The bacterial [ribosomal protein bS18]-alanine N-acetyltransferase poses a problem of mixed chemistry. The site in question sets aromatic and aliphatic side chains among charged and polar ones, so a binder must cover oily surface while making up for any hydrogen bonds to water that it displaces. The binder here is a helical miniprotein of 67 residues. All structures and binding effects below are computed predictions, not measurements.

Target sequence: MYYEIVPMDRSHIEQIAALERECFSTPWTEQMLSDALFDSQASFIVAEAEDGHILGYAGLHVIVDEGYIDNIAVESDARRHGVASALLDVYCRFGAVNLAFLTLEVRASNQAAMGLYEKYGFQRAGLRPGYYQHPKEDAVIMTRYFNEQEGEQP

Starting binder sequence: MKLSREEAEELLNKLAEEYGLSEEELASLFKALVLVYYAEGKLTPSVVKKAFSKYMEDVDEERARRR

Modelled complex:
């Protein structure tokens, strides 16, 4: 199945909210996603199939040169097609030119996600005890630092 | 023909002036265009104009929801 990574728009929000409810215990609401459409610091992207089906999405907030990945969520069937890797690769390519680092939180039990992030050069940078609920669980902070490059803003 | 980052930003700002939008209001759209299209050589005037049109549809929808 071909899919494209495109910027999030209003037509995606219902499906993304449904995916959030499937993937996370405290999901982003449709209103929070809608607000992100107009947030100058947000850069949300979507893996969209030809028929408009959403295979996954990722959210990023950029503050100056610091990148904070909010979420990466992928449909379980789509995980076999590297959608999570494709979304993360977009952010990492952007970060290599534009950011000092990318950082995120992940459940300490989520070894698959941590393995993926390590593949993309993220390293464990800290722990937030009891950060997650339902169930209560520590968050591992994972951060990738980028080298200085020619890519300064004009 | 593909645009540099600077050319795409300039085109977006020109379009935004017609609608009274500020650079801050377009920052997320510009970031998204760079993120998704620039690295693959797909950042063209057509892509920028299409993305802007989708953004304005979203703005119009949001304004309608406030009534």

Every substitution is made in the binder, and each trial is compared with the baseline, the best design up to that point.

## Trial 1: position 54

What happens with asparagine in place of Lys54, in helix 3?

Prediction: Binding is weaker, and the baseline stays. Lys54 lies against the target's Asp9 and forms a salt bridge with it, which a short, neutral amide cannot reproduce. That may explain the loss, though the variant cannot be placed reliably on the target.

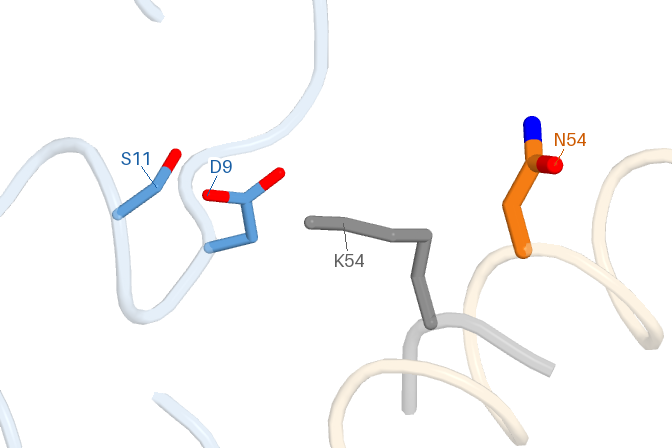
Asparagine in place of Lys54 near Asp9 and Ser11, with the old side chain gray, the new one orange and target residues blue. Throughout, dashed lines are the polar contacts of just the one model drawn; the text follows the consensus of the predictions, so the two can differ.

## Trial 2: positions 31 and 38

How does helix 2 take methionine in place of Lys31 and phenylalanine in place of Tyr38?

Prediction: The pair destabilizes the complex and is dropped. Lys31 hydrogen-bonds to the backbone of the target's Ser40 and rests on its Val62 and Phe94, while Tyr38 has no lasting contact. Both substitutions remove polar groups, but with the variant's position uncertain, neither can be singled out.

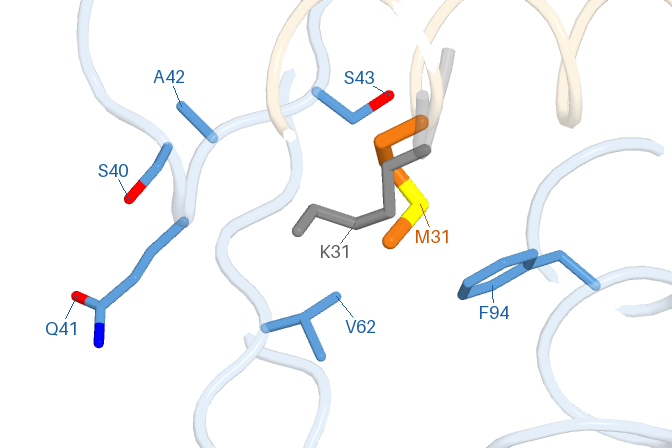
Methionine in place of Lys31, with target residues Ser40 to Ser43, Val62 and Phe94.

## Trial 3: positions 31, 35 and 39

What about methionine in place of Lys31, with isoleucine in place of both Leu35 and Ala39, all in helix 2?

Prediction: Binding is stronger, and all three enter the baseline. Met31 gives up lysine's hydrogen bond and lies along the target's Gln41, Ala42, Ser43 and Val62. Ile35 keeps leucine's contacts with the target's Tyr91 and Phe94 but leaves Val90. Ile39 sits against the target's Arg93 and Val97, where alanine only grazes Arg93. Better nonpolar coverage is a plausible cause, though the credit is shared.

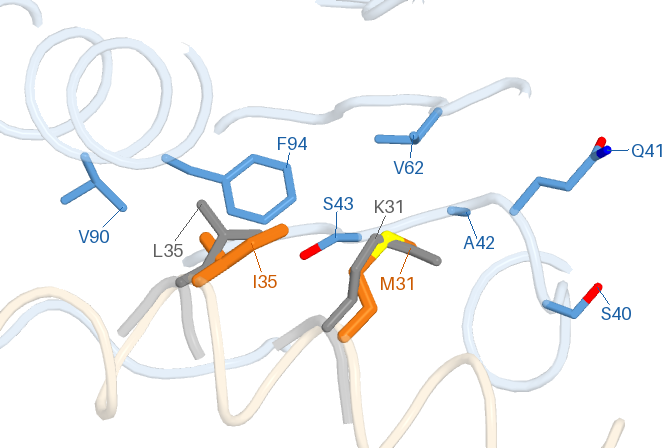
Methionine in place of Lys31 and isoleucine in place of Leu35, with target residues including Ala42, Val62, Val90 and Phe94.

## Trial 4: positions 58, 61 and 62

How does helix 3 respond to glutamate in place of Asp58, lysine in place of Glu61 and isoleucine in place of Glu62?

Prediction: The complex is greatly destabilized, so the baseline holds. Asp58 hydrogen-bonds to the backbone of the target's Arg10, Glu62 bonds to the target's Ser34, and both touch its Phe38. Glu61 skirts Arg10, so a lysine there could be repelled. No dependable binding arrangement emerges to check this.

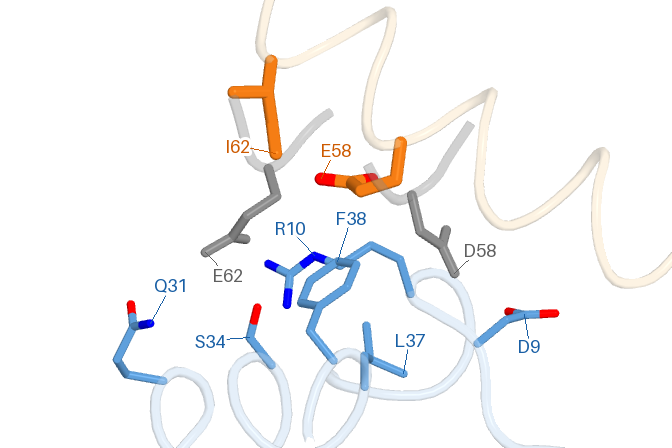
Glutamate in place of Asp58 and isoleucine in place of Glu62, overlaid on the baseline pose near target Arg10, Ser34 and Phe38.

## Trial 5: positions 24, 36 and 56

What follows from glutamine in place of Glu24 and serine in place of Val36, in helix 2, plus phenylalanine in place of Met56, in helix 3?

Prediction: Binding is much weaker, and none is kept. Val36 covers the target's Val6 and Pro7, a nonpolar patch that probably suits serine poorly. Glu24 only brushes the target's Ser40, and Met56 has no regular partner on the target. The variant's placement is unreliable, and any of the three could contribute.

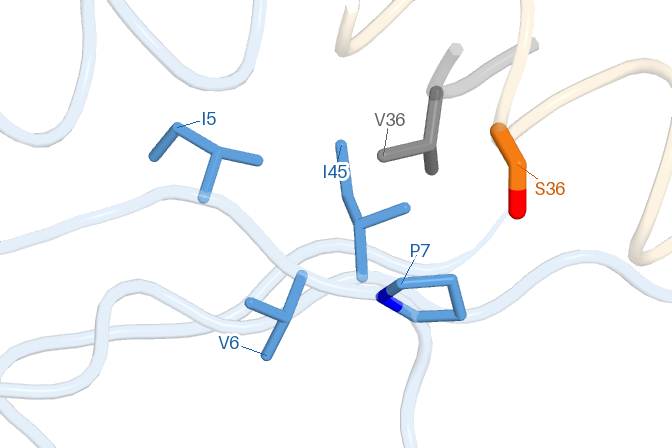
Serine in place of Val36, with target Ile5, Val6, Pro7 and Ile45.

## Trial 6: positions 34 and 65

What is the effect of tryptophan in place of Val34, in helix 2, and glutamate in place of Arg65, in helix 3?

Prediction: Together they sharply destabilize the complex and are discarded. Val34 leans on the target's Phe94, and Arg65 lies against the target's Arg10 despite their like charges. Reversing that charge looks reasonable, while tryptophan may be too bulky, but without a trustworthy model of the complex the effects cannot be separated.

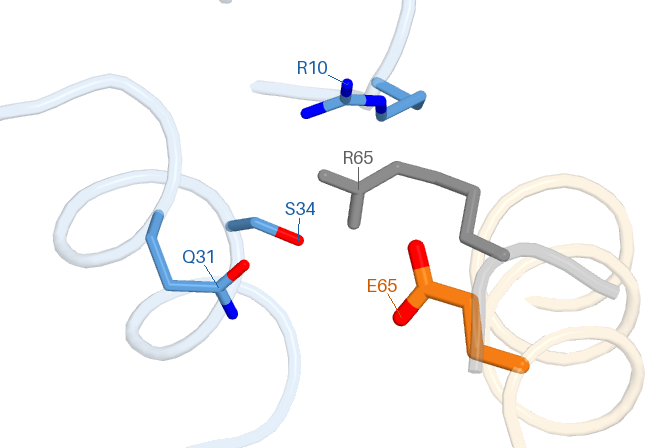
Glutamate in place of Arg65, overlaid on the baseline pose near target Arg10, Gln31 and Ser34.

## Trial 7: position 54

How does histidine fare in place of Lys54?

Prediction: Binding weakens, so lysine stays. The salt bridge to the target's Asp9 dwindles to a glancing contact, and the binder's Tyr55 leaves the target's Phe38. Histidine is shorter and mostly uncharged at neutral pH, so it probably shares asparagine's shortcomings.

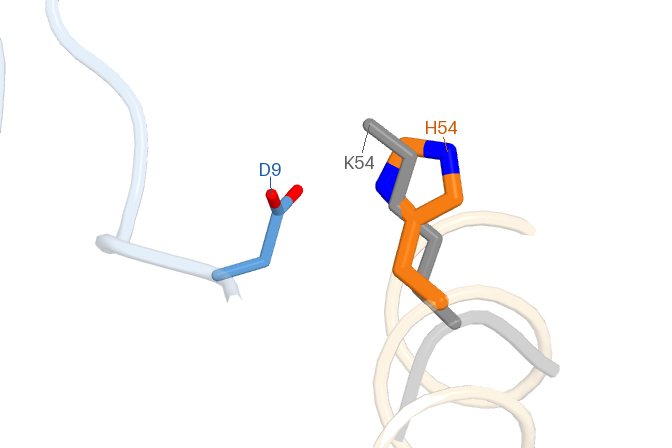
Histidine in place of Lys54, beside target Asp9.

## Trial 8: position 34

What does leucine do in place of Val34?

Prediction: Binding is essentially unchanged, and valine remains. Although larger, leucine makes only marginal contact with the target's Phe94. A salt bridge appears between the binder's Glu61 and the target's Arg10, with no net benefit.

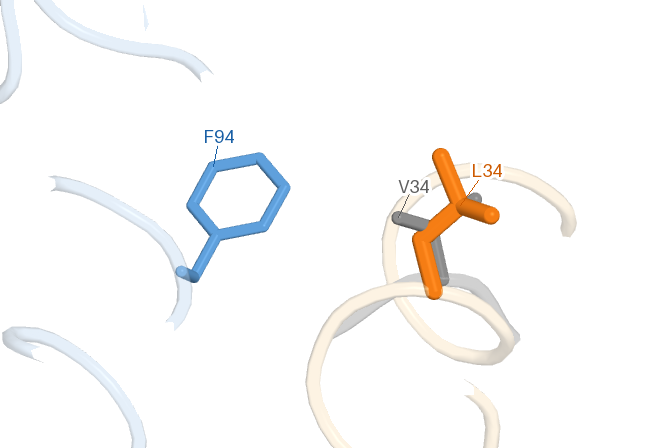
Leucine in place of Val34, beside target Phe94.

## Trial 9: positions 58, 62 and 65

What comes of glutamate in place of Asp58, alanine in place of Glu62 and glycine in place of Arg65?

Prediction: The set destabilizes the complex and is not adopted. Glu58 still touches the target's Arg10 but loses the backbone hydrogen bond and the contact with the target's Phe38. Ala62 and Gly65 keep no steady hold, and the binder's Ser28 leaves the target's Ser40. The thinner interface seems to outweigh any relief from separating two arginines.

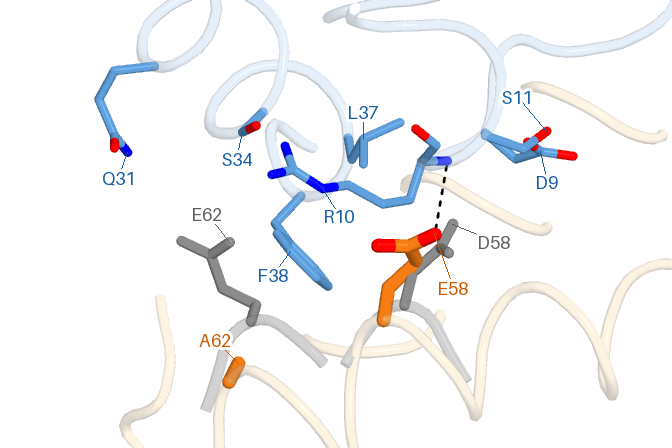
Glutamate in place of Asp58 and alanine in place of Glu62, with target residues including Arg10, Ser34 and Phe38.

## Trial 10: positions 35, 58 and 62

Where do leucine in place of Ile35, tryptophan in place of Asp58 and leucine in place of Glu62 lead?

Prediction: Binding is weaker, leaving the baseline as it is. Leu35 adds the target's Leu60 and Val90 to its neighbors, and Trp58 spreads over the target's Arg10, Ile13, Ser34, Leu37 and Phe38. Leu62 still meets Phe38. However, the hydrogen bonds of both binder carboxylates are gone, and wider packing may not repay them.

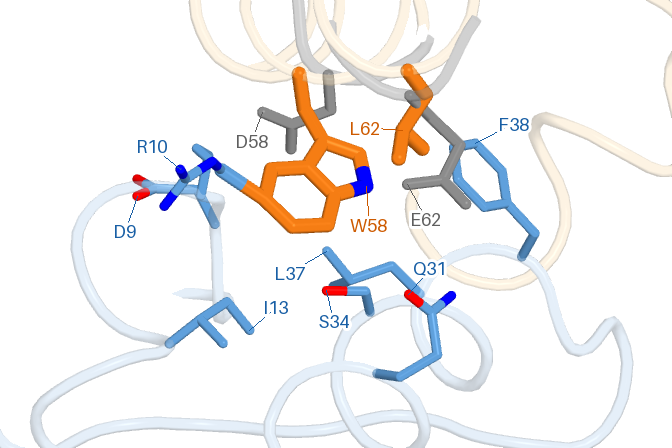
Tryptophan in place of Asp58 and leucine in place of Glu62, with target residues including Arg10, Ile13, Leu37 and Phe38.

## Trial 11: position 34

And alanine in place of Val34?

Prediction: It destabilizes the complex and is set aside. Alanine scarcely reaches the target's Phe94, although the binder's Ser28 gains a hydrogen bond to the backbone of the target's Ser40. Leucine also makes little contact yet is tolerated, so nonpolar bulk may matter more than that particular contact.

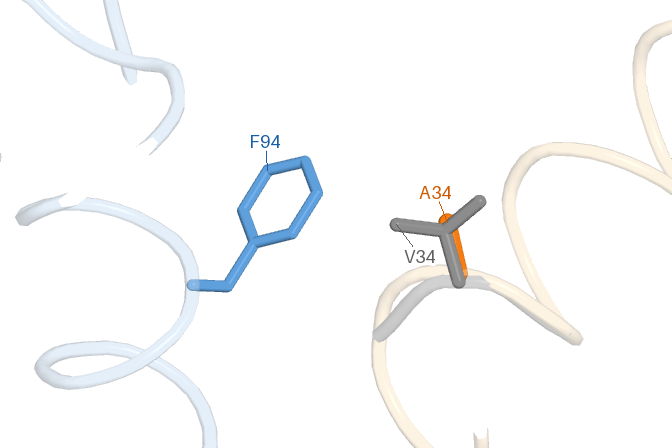
Alanine in place of Val34, beside target Phe94.

## Trial 12: positions 28, 35 and 62

What results from threonine in place of Ser28, in helix 2, with asparagine in place of Ile35 and tryptophan in place of Glu62?

Prediction: Binding is far weaker, and the baseline stands. Ile35 nestles against the target's Tyr91 and Phe94, where an amide would probably lack hydrogen-bond partners. The other substitutions alter residues that meet the target's Ser40 and Ser34. The variant finds no convincing position, so the cause stays uncertain.

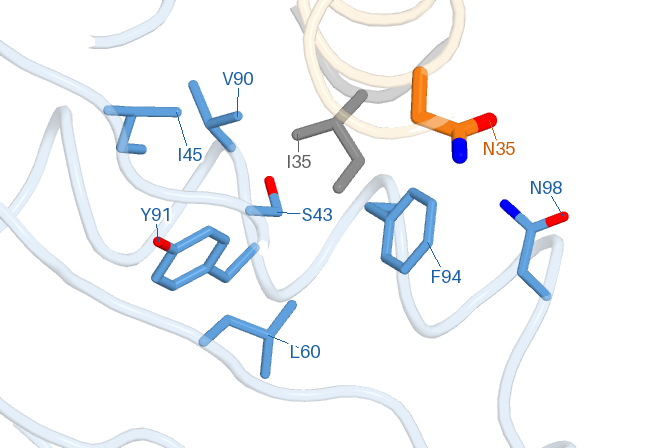
Asparagine in place of Ile35, with target residues including Leu60, Val90, Tyr91 and Phe94.

## Trial 13: positions 2, 54 and 60

How does the binder do with glutamate in place of Lys2, near its amino terminus, arginine in place of Lys54 and glutamate in place of Asp60, in helix 3?

Prediction: The complex is less stable, and nothing is carried forward. Arg54 preserves the salt bridge to the target's Asp9, while positions 2 and 60 stay off the interface. Helix 2 gains contacts with the target's Ser43 and Arg93 but loses some with its Pro7, Gln41 and Ala42. Keeping the charge at position 54 apparently does not suffice in this combination.

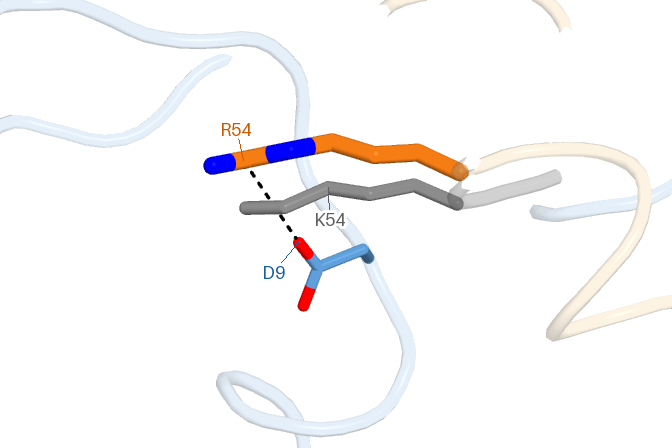
Arginine in place of Lys54, beside target Asp9.

## Trial 14: position 62

What happens with phenylalanine in place of Glu62?

Prediction: Binding is weaker, so glutamate is retained. The ring touches the target's Phe38 and removes a charge close to its Asp35, but forfeits the hydrogen bond to its Ser34. The binder's Ser28 also leaves the target's Ser40. This single substitution suggests that position 62 prefers a polar tip.

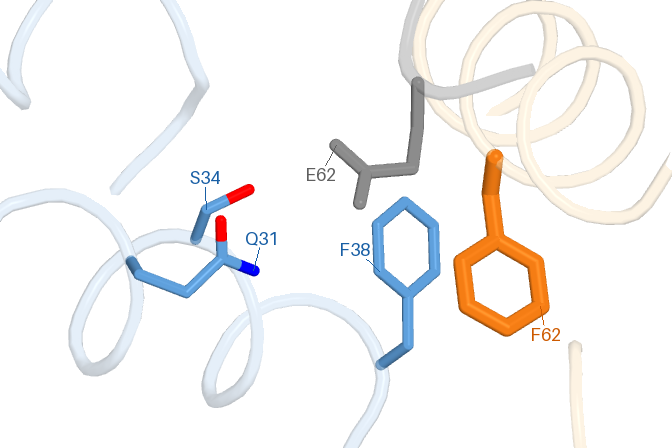
Phenylalanine in place of Glu62, with target Gln31, Ser34 and Phe38.

## Trial 15: positions 13 and 22

What about arginine in place of Asn13, in helix 1, and threonine in place of Ser22, in the following loop?

Prediction: The pair stabilizes the complex and joins the baseline. Neither position has a steady target contact before or after. The binder's Glu61 gains a salt bridge to the target's Arg10, but that also appears in trial 8 without benefit, so the contacts leave this gain unexplained.

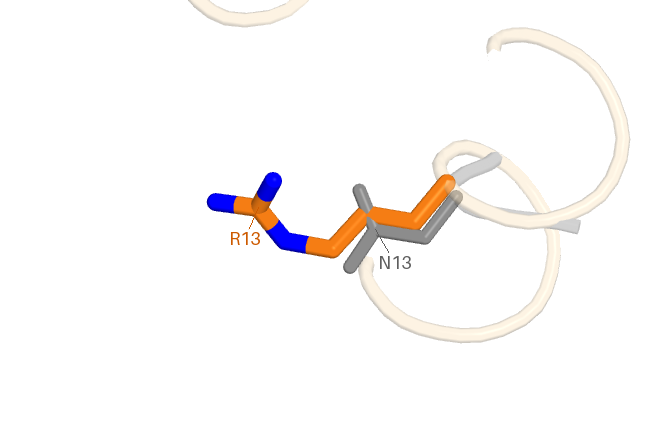
Arginine in place of Asn13, with no target residue near enough to show.

## Trial 16: position 34

How does phenylalanine perform in place of Val34?

Prediction: Binding stays about level, and valine is kept. The ring meets the target's Phe94 and extends to its Asn98, while the binder's Arg5 loses its hydrogen bond to Asn98. The gain and loss may cancel.

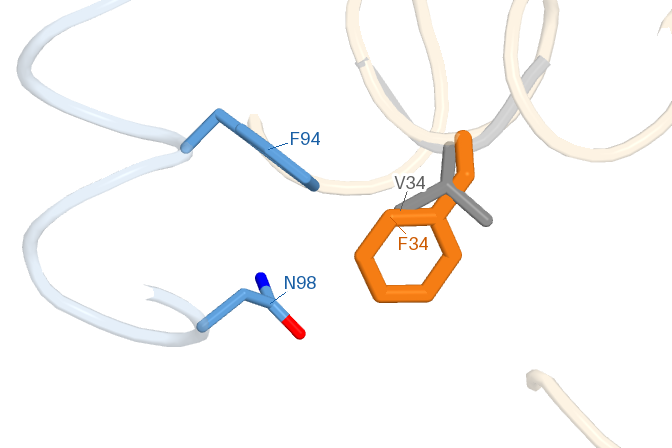
Phenylalanine in place of Val34, with target Phe94 and Asn98.

## Trial 17: position 55

What is the effect of phenylalanine in place of Tyr55, in helix 3?

Prediction: Binding strengthens, and Phe55 enters the baseline. Either ring lies against the target's Phe38, which the binder's Ser28 now touches too. The tyrosine hydroxyl has no evident partner on the target, so removing it may reduce the cost of shedding water.

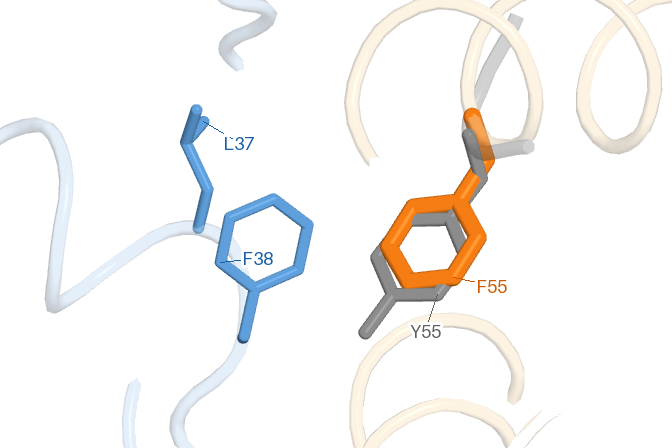
Phenylalanine in place of Tyr55, with target Leu37 and Phe38.

## Trial 18: position 43

What does tryptophan do in place of Leu43, in the loop after helix 2?

Prediction: It destabilizes the complex and is left out. Leucine has no persistent target contact, whereas tryptophan reaches Pro154, the target's last residue. The binder's Ser28 switches backbone partners, and its Arg5 loses the bond to the target's Asn98. Contact with a possibly mobile chain end may be poor compensation.

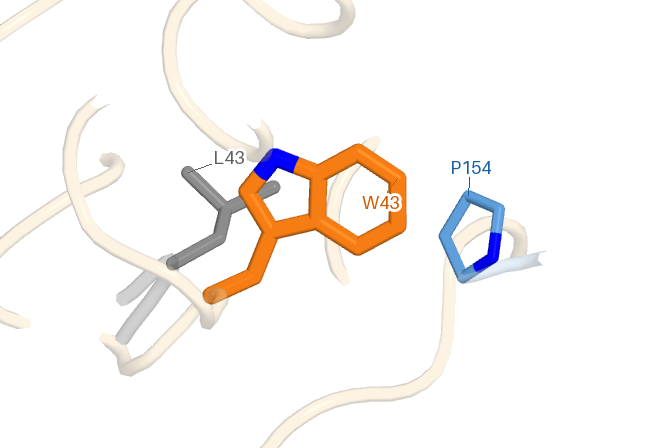
Tryptophan in place of Leu43, beside target Pro154.

## Trial 19: positions 28, 36 and 66

What follows from leucine in place of Ser28, isoleucine in place of Val36 and methionine in place of Arg66, in helix 3?

Prediction: Binding is much weaker, and the baseline is unchanged. Leu28 touches the target's Phe38, Asp39 and Ser40 but cannot make serine's hydrogen bond to the backbone of its Leu37. Ile36 adds the target's Ile45, and Met66 loses a faint contact with its Asp35. The binder's Phe55 also comes off Phe38, hinting that added bulk disturbs the fit.

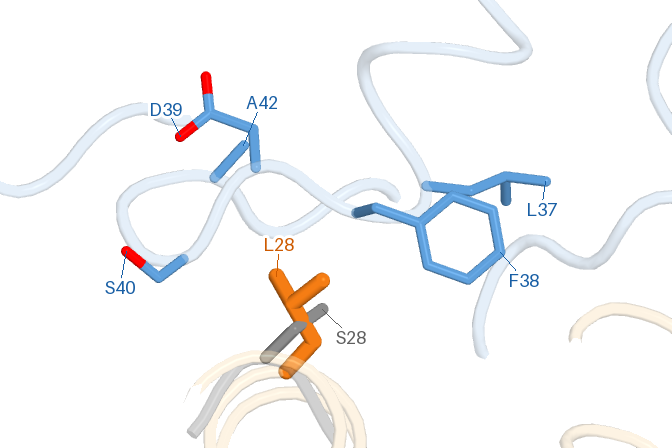
Leucine in place of Ser28, with target Leu37 to Ser40 and Ala42.

## The resulting design

The best design comes from trial 17 and carries Arg13, Thr22, Met31, Ile35, Ile39 and Phe55. Its predicted binding is far stronger than that of the starting binder, and its interface is modelled with confidence.

Final binder sequence: MKLSREEAEELLRKLAEEYGLTEEELASLFMALVIVYYIEGKLTPSVVKKAFSKFMEDVDEERARRR

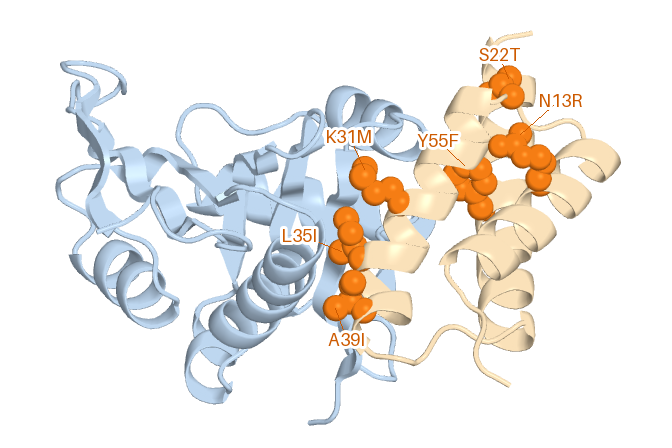
The whole final complex, with the target pale blue, the binder pale orange and side chains that differ from the start as orange spheres.

## What this target wants

The predictions favor a nonpolar face on helix 2. Met31, Ile35 and Ile39, adopted together, cover a surface that includes the target's Val62, Tyr91, Phe94 and Val97, while Ala32, Val36 and Tyr37 meet its Pro7. Position 34 accepts valine, leucine or phenylalanine but does worse with alanine.

Around the target's Phe38, they favor Phe55 and Val59 bordered by polar residues. Ser28 and Asp58 bond to the target's backbone, and Glu62 pairs with its Arg10 in the final model. Lysine outperforms asparagine and histidine at position 54, although its bridge to the target's Asp9 is not evident in that model.

The predictions discourage a nonpolar residue at position 62 and tryptophan at 43. On the less certain evidence of combined substitutions, they also discourage polar residues at 35 or 36, extra bulk at 28 and replacing Asp58. Larger side chains that touch more of the target do not by themselves give stronger predicted binding.